The target was an HTH crp-type domain-containing protein from Listeriaceae.

Target sequence: MDYLAINKLLIRDKTILQSIINSSDFQDDLLETIVVRKGDRIVQDKIQHIYIIEEGLIAKIFTHNKNIEKNICQAFLSETDVIWSNQFISDSKVSFEPLSTAVLKKIDANIFYNVLATHPFFTDVLLESLNRNEELAQLYAKQFQYELQDRILMLFEQLGTQISQQKFILPKGLDAHYIAAYCGVSRVSVNRVLRELKGINLLEKNNKGSLEFRKHKII

Starting nanobody, numbered sequentially along the chain: QVQLVESGGGVVQPGRSLRLSCAASGFLFEFYVMGWYRQAPGKQRELVASINGDGSSTNYADSVKGRFTISRDNSKNTMYLQMNSLKPEDTAVYYCAKLPLLRPLRPDYWGQGTQVTVSS

Computed backbone of the complex, before any changes:
Amino acid sequence: MDYLAINKLLIRDKTILQSIINSSDFQDDLLETIVVRKGDRIVQDKIQHIYIIEEGLIAKIFTHNKNIEKNICQAFLSETDVIWSNQFISDSKVSFEPLSTAVLKKIDANIFYNVLATHPFFTDVLLESLNRNEELAQLYAKQFQYELQDRILMLFEQLGTQISQQKFILPKGLDAHYIAAYCGVSRVSVNRVLRELKGINLLEKNNKGSLEFRKHKII
Amino acid sequence: QVQLVESGGGVVQPGRSLRLSCAASGFLFEFYVMGWYRQAPGKQRELVASINGDGSSTNYADSVKGRFTISRDNSKNTMYLQMNSLKPEDTAVYYCAKLPLLRPLRPDYWGQGTQVTVSS
Repeated sequence: MDYLAINKLLIRDKTILQSIINSSDFQDDLLETIVVRKGDRIVQDKIQHIYIIEEGLIAKIFTHNKNIEKNICQAFLSETDVIWSNQFISDSKVSFEPLSTAVLKKIDANIFYNVLATHPFFTDVLLESLNRNEELAQLYAKQFQYELQDRILMLFEQLGTQISQQKFILPKGLDAHYIAAYCGVSRVSVNRVLRELKGINLLEKNNKGSLEFRKHKII
Repeated sequence: QVQLVESGGGVVQPGRSLRLSCAASGFLFEFYVMGWYRQAPGKQRELVASINGDGSSTNYADSVKGRFTISRDNSKNTMYLQMNSLKPEDTAVYYCAKLPLLRPLRPDYWGQGTQVTVSS
């Protein structure tokens, strides 16, 4: 592993994979740009695909066979995150749900692995993805050390886009359904917390209808 | 489980300084207003100082303004009270307190307290 070469790639791009696919050597026509909307599901069929998120937020949902209210959202995937093929013997009842309109790059998994197999940073891309999955798993697990109100605040800080020192804009489509699925609680419990946060002005709608989250009270 | 553990109390002479610490765990420390309260023998517990989540906003009781400084280090989940120019009337048990995000205006969790005694 050449850490100096990797550090040069990451100066401009957020991930090693992003640097590779943005390089002049990468064949752009291997990637199909697709747009997915709320209500769509990203489907893994017989011909497996890799998806790279360019814009938007996508929930990773472990589906319950008979009760959608018992679905578990294990992670939220955002820009630069990768939906890998089911190469790891997925038993999974896993689906990927865009919270709002999202833009993805799509490529056949066999073509992707064949192109990358000869690349000098292929192992580093795989390690990068594994480290990202570990990070997301740690965030998910650590929330259960806290009460619901704090789990929601953690999630808002994790997913919000900072617009000032104290304010974040929350992603479109992040509603009580997805918050409840991530936190492992009822939508009623989540809505109570959201209502309370609005009552003390830590959560409010802005001029454009987006939710803004303020991290610290003024006393 | 919310825990607040005070330390740094002791016996000191008038005019001297003391620094109290409060180690916090079990909640997202940086999101919450924290406070120092004190209770002298036979008196009601009173607010000494409070500080918001990032330290940008503080309040002090009139009796301690200019002498006491509240601060926090969110990387260590710790709040501090620097007490300068101590007077015998500062003698009390000092409590670390966590305020809720929502109403009411009173702390929802307290530490066990640390004794501060100012005497010759």

All structures and outcomes described here were predicted computationally, not measured.

Trial 1 introduced L28G/F31I into CDR1 and ranked far worse than the starting design, which remained the template. Binder Leu28 had packed against target Tyr146, Asp150 and Met154, and binder Phe31 against target Leu153, Glu157, Phe213 and Lys215. The variant could not be placed reliably. Lost nonpolar contact was a likely cause, though the two mutations were not separated.

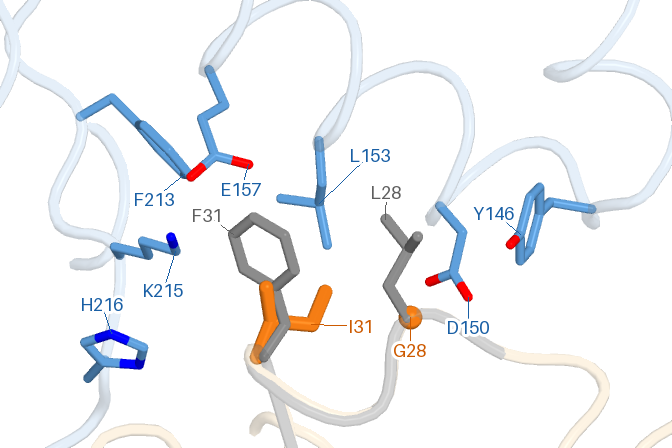
L28G/F31I laid onto the template's pose near target Tyr146, Asp150, Leu153 and Phe213, with old side chains gray, new ones orange and target residues blue. The close-ups each come from a single predicted structure, whose polar contacts are dashed; some don't hold up in repeat predictions, and the text doesn't count them.

Trial 2, Y32N/L101S, also ranked far worse. Binder Tyr32 had hydrogen-bonded to target Gln149 and Asp150, while Leu101 in CDR3 lay against Gln149 and made a backbone hydrogen bond to target Lys217. The short polar replacements probably could not fill these spaces, and no dependable pose emerged.

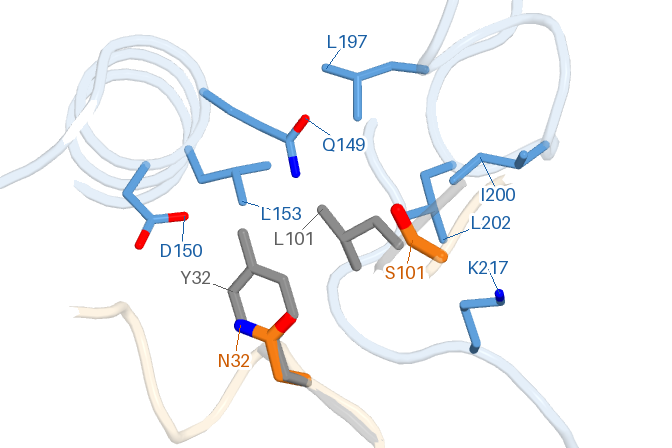
Y32N/L101S laid onto the template's pose, with target Gln149, Asp150 and Lys217.

With F31M/D54Y, trial 3 ranked worse and left the binding mode uncertain. Flexible methionine replaced the binder's Phe31 ring, and bulky tyrosine replaced Asp54 in CDR2, which had hydrogen-bonded to target Gln166 and rested on His216. Either change could have disturbed the fit.

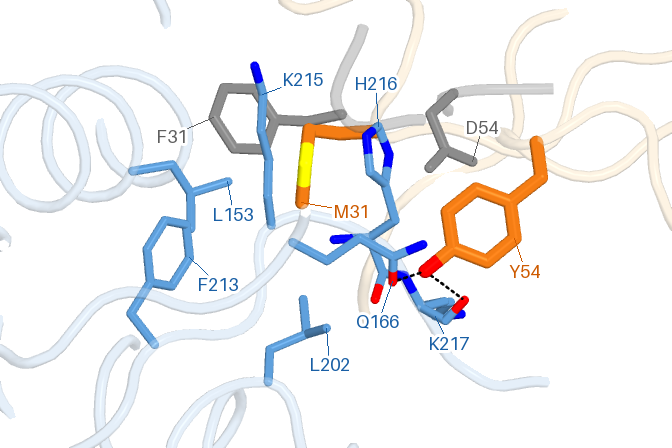
F31M/D54Y beside target Leu153, Gln166, Phe213 and His216.

The Y32N/I51L variant of trial 4 ranked worse, again without a reliable pose. Binder Ile51 had only grazed target Ile219, so the likelier cause was that asparagine lacked the reach of Tyr32 toward target Gln149 and Asp150.

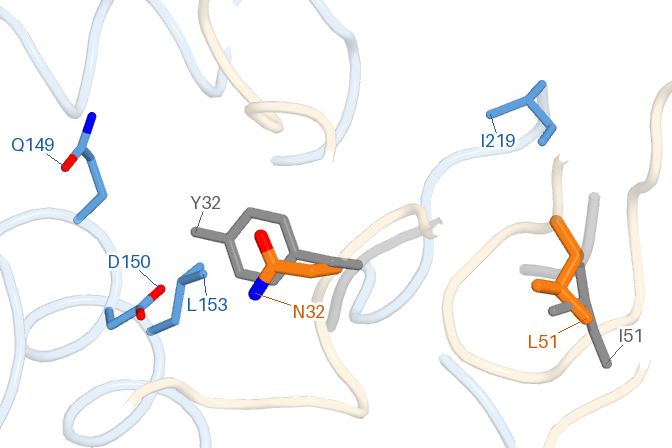
Y32N/I51L with target Gln149, Asp150 and Ile219.

Trial 5 combined L28K/N52V and ranked far worse. Lysine brought a charge to the binder position facing target Tyr146 and Met154. Valine removed the amide of binder Asn52, which had hydrogen-bonded to the backbone of target Lys217. Both were plausible costs, but the new contacts could not be established.

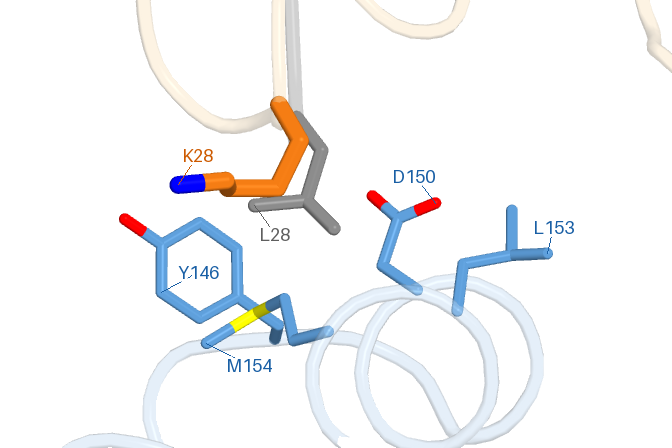
L28K near target Tyr146, Asp150, Leu153 and Met154.

In trial 6, L28S alone ranked worse. Its pose was uncertain, but the single mutation suggested that a small polar side chain could not replace leucine's packing against target Tyr146, Asp150 and Met154.

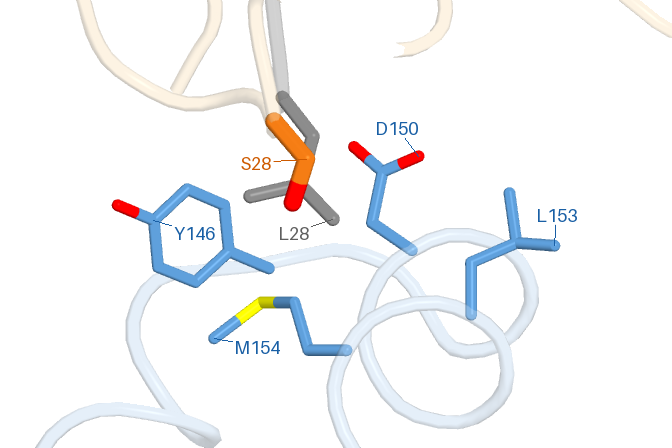
L28S near target Tyr146, Asp150, Leu153 and Met154.

Trial 7, L28P/E30D, ranked better and became the template. Binder Pro28 still packed against target Tyr146, Asp150 and Met154 but, having no amide hydrogen, lost the backbone hydrogen bond to Asp150. Binder Asp30 stopped packing against target Lys215 while keeping the salt bridge to it and the backbone hydrogen bond to His216. It remained near the like charge of target Glu157. Proline may have stiffened CDR1 while preserving nonpolar contact, although neither mutation was tested alone.

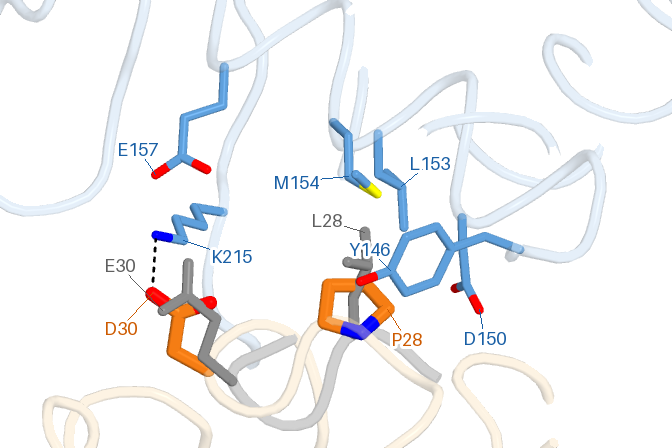
L28P/E30D with target Tyr146, Asp150, Met154, Glu157 and Lys215.

F27I/L101D, in trial 8, ranked far worse than this template and could not be positioned with confidence. Binder Phe27 had only brushed target Tyr146 and Asp150, whereas binder Leu101 had packed against target Gln149, Leu202 and Lys217. Burying a carboxylate in that partly nonpolar site was probably costly, despite the nearby lysine.

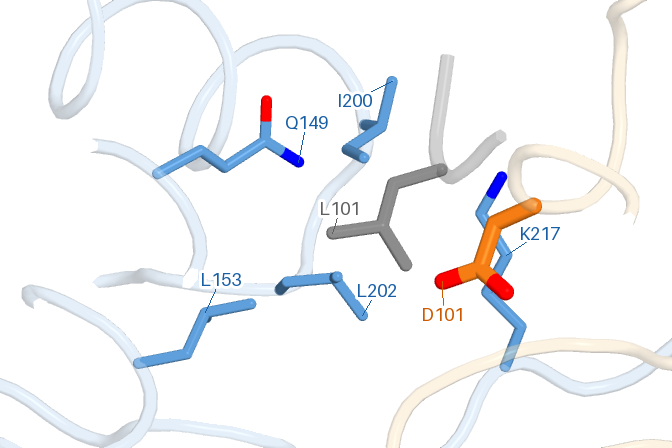
L101D laid onto the template's pose among target Gln149, Leu153, Ile200, Leu202 and Lys217.

Trial 9 tested G26A, which ranked about the same and was not kept. Like glycine, alanine at this binder position scarcely reached target Tyr146, consistent with a peripheral role.

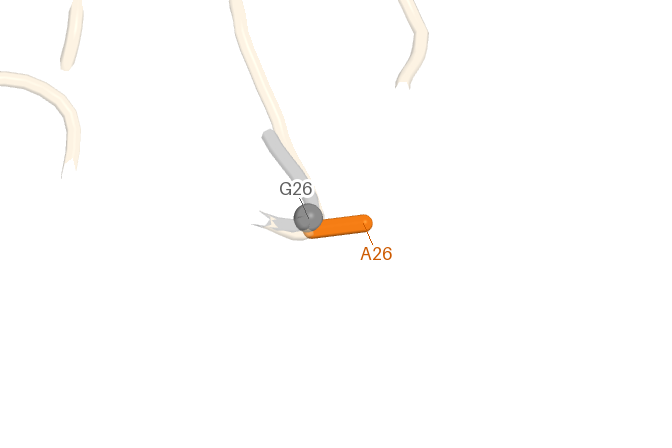
G26A, with no target residue close enough to be drawn.

The F27P/L101V/L102G variant of trial 10 ranked far worse. Valine shortened binder Leu101, and glycine removed the Leu102 side chain that had lain against target Glu196 and Ile200. No trustworthy pose was obtained. Reduced CDR3 packing was a reasonable explanation, though Pro27 might also have distorted CDR1.

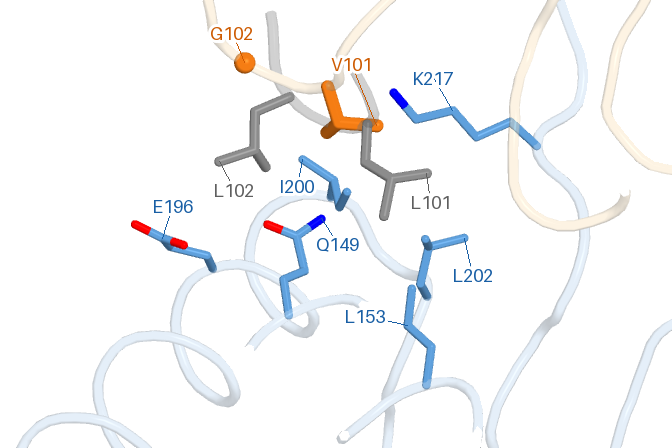
L101V/L102G laid onto the template's pose near target Gln149, Glu196, Ile200 and Leu202.

In trial 11, L102F ranked better and was carried forward. Binder Phe102 retained the contacts with target Glu196 and Ile200 and added Gln149 and Leu197. The larger ring appeared to fill the space among these helical residues more completely, and the gain could be assigned to this one mutation.

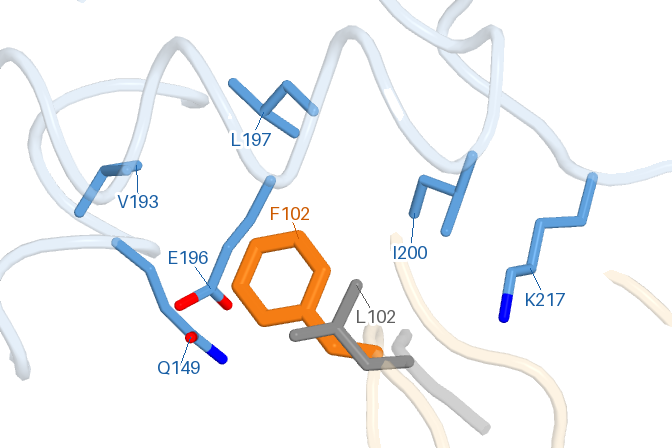
L102F among target Gln149, Val193, Glu196, Leu197 and Ile200.

Trial 12, L101I, ranked about level with the template, which stayed in place. Binder Ile101 kept the backbone hydrogen bond to target Lys217 but packed against Leu153 instead of Ile200 and Leu202. Hydrogen bonds from binder Tyr32 to target Gln149 and from binder Asp54 to target Gln166 disappeared. The site seemed to tolerate another aliphatic side chain of equal size.

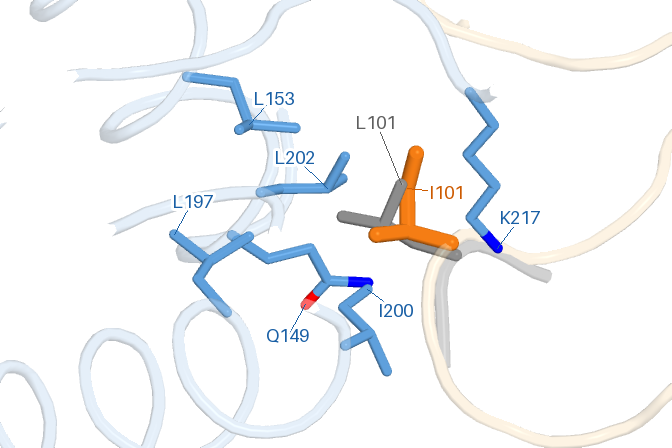
L101I with target Leu153, Ile200, Leu202 and Lys217.

With V33I/L105N, trial 13 ranked better and supplied the next template. Binder Ile33 kept valine's contact with target Ile219 and also reached Lys217, while binder position 105 had no persistent target contact before or after. The hydrogen bond from binder Asp54 to target Gln166 was lost. Extra packing at position 33 may have helped, but an indirect effect of Asn105 could not be excluded.

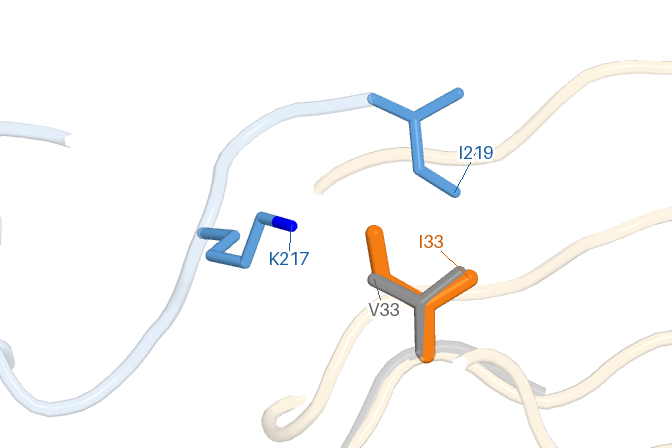
V33I beside target Lys217 and Ile219.

Trial 14 introduced F31Y/S57Y/L101D and ranked far worse, with no well-defined pose. It added a hydroxyl to the binder's closely packed Phe31 and enlarged Ser57, which had hydrogen-bonded to the backbone of target Ile219. It also put a charge where binder Leu101 had met target Leu153, Ile200 and Leu202. Sharing L101D with trial 8 made that mutation a suspect without isolating it.

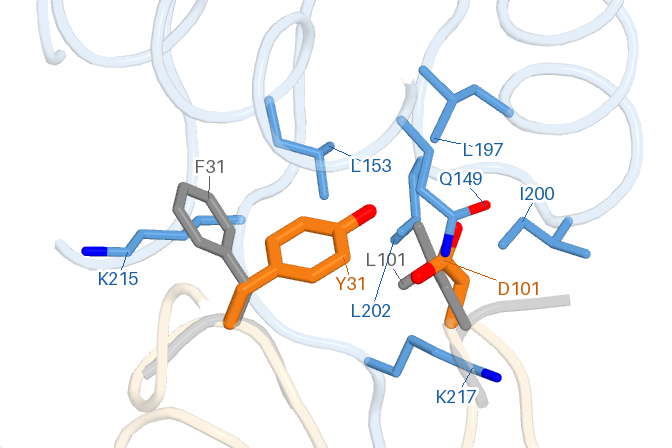
F31Y/L101D laid onto the template's pose near target Leu153, Ile200, Leu202 and Lys215.

In trial 15, F27Y/D30E/D54N ranked better and was retained. Binder Tyr27, like phenylalanine, only skimmed target Tyr146 and Asp150. The restored binder Glu30 packed against target Lys215 without the salt bridge, kept its backbone hydrogen bond to His216 and stayed near Glu157. Binder Asn54 rested on target His216 as aspartate had, and binder Phe31 lost contact with target Phe213. These contacts did not clearly explain the gain.

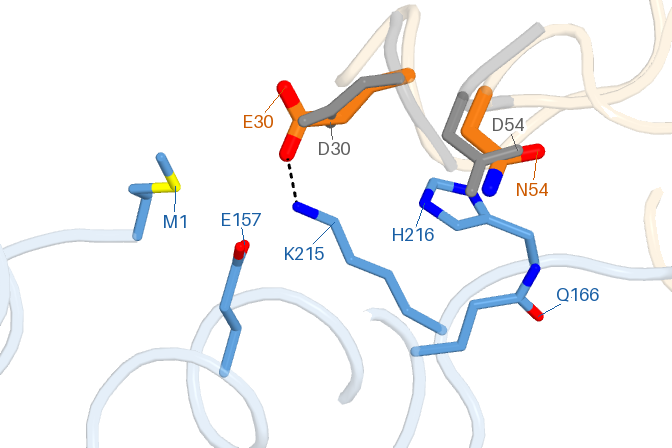
D30E/D54N with target Glu157, Gln166, Lys215 and His216.

This last variant was the best overall. It differed from the start by F27Y/L28P/V33I/D54N/L102F/L105N, ranked far better than it and had a confidently predicted interface.

Final sequence: QVQLVESGGGVVQPGRSLRLSCAASGYPFEFYIMGWYRQAPGKQRELVASINGNGSSTNYADSVKGRFTISRDNSKNTMYLQMNSLKPEDTAVYYCAKLPLFRPNRPDYWGQGTQVTVSS

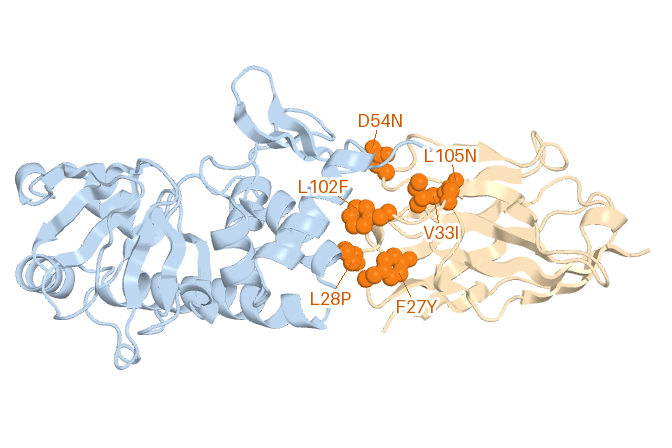
The final complex, with the target pale blue, the binder pale orange and side chains that differ from the start as orange spheres.

Overall, the predictions favored nonpolar packing from CDR1 and CDR3, supported by hydrogen bonds to the target's C-terminal loop. In CDR1, this meant proline at 28 against target Tyr146 and Met154, phenylalanine at 31 against Leu153 and Met154, tyrosine at 32 bonded to Asp150, and isoleucine at 33 against Lys217 and Ile219. In CDR3, it meant leucine or isoleucine at 101 and, with the clearest support, phenylalanine at 102 against target Leu197 and Ile200. Binder Asn52 and Ser57 supplied small polar groups for the target backbone at Lys217 and Ile219, whereas the salt bridge to target Lys215 and the hydrogen bond to Gln166 appeared dispensable.

The predictions disfavored serine at binder position 28. They also disfavored variants with glycine or lysine there, replacements for Phe31, Tyr32, Asn52 or Ser57, a smaller or charged residue at 101, or glycine at 102, although these were tested only alongside other mutations.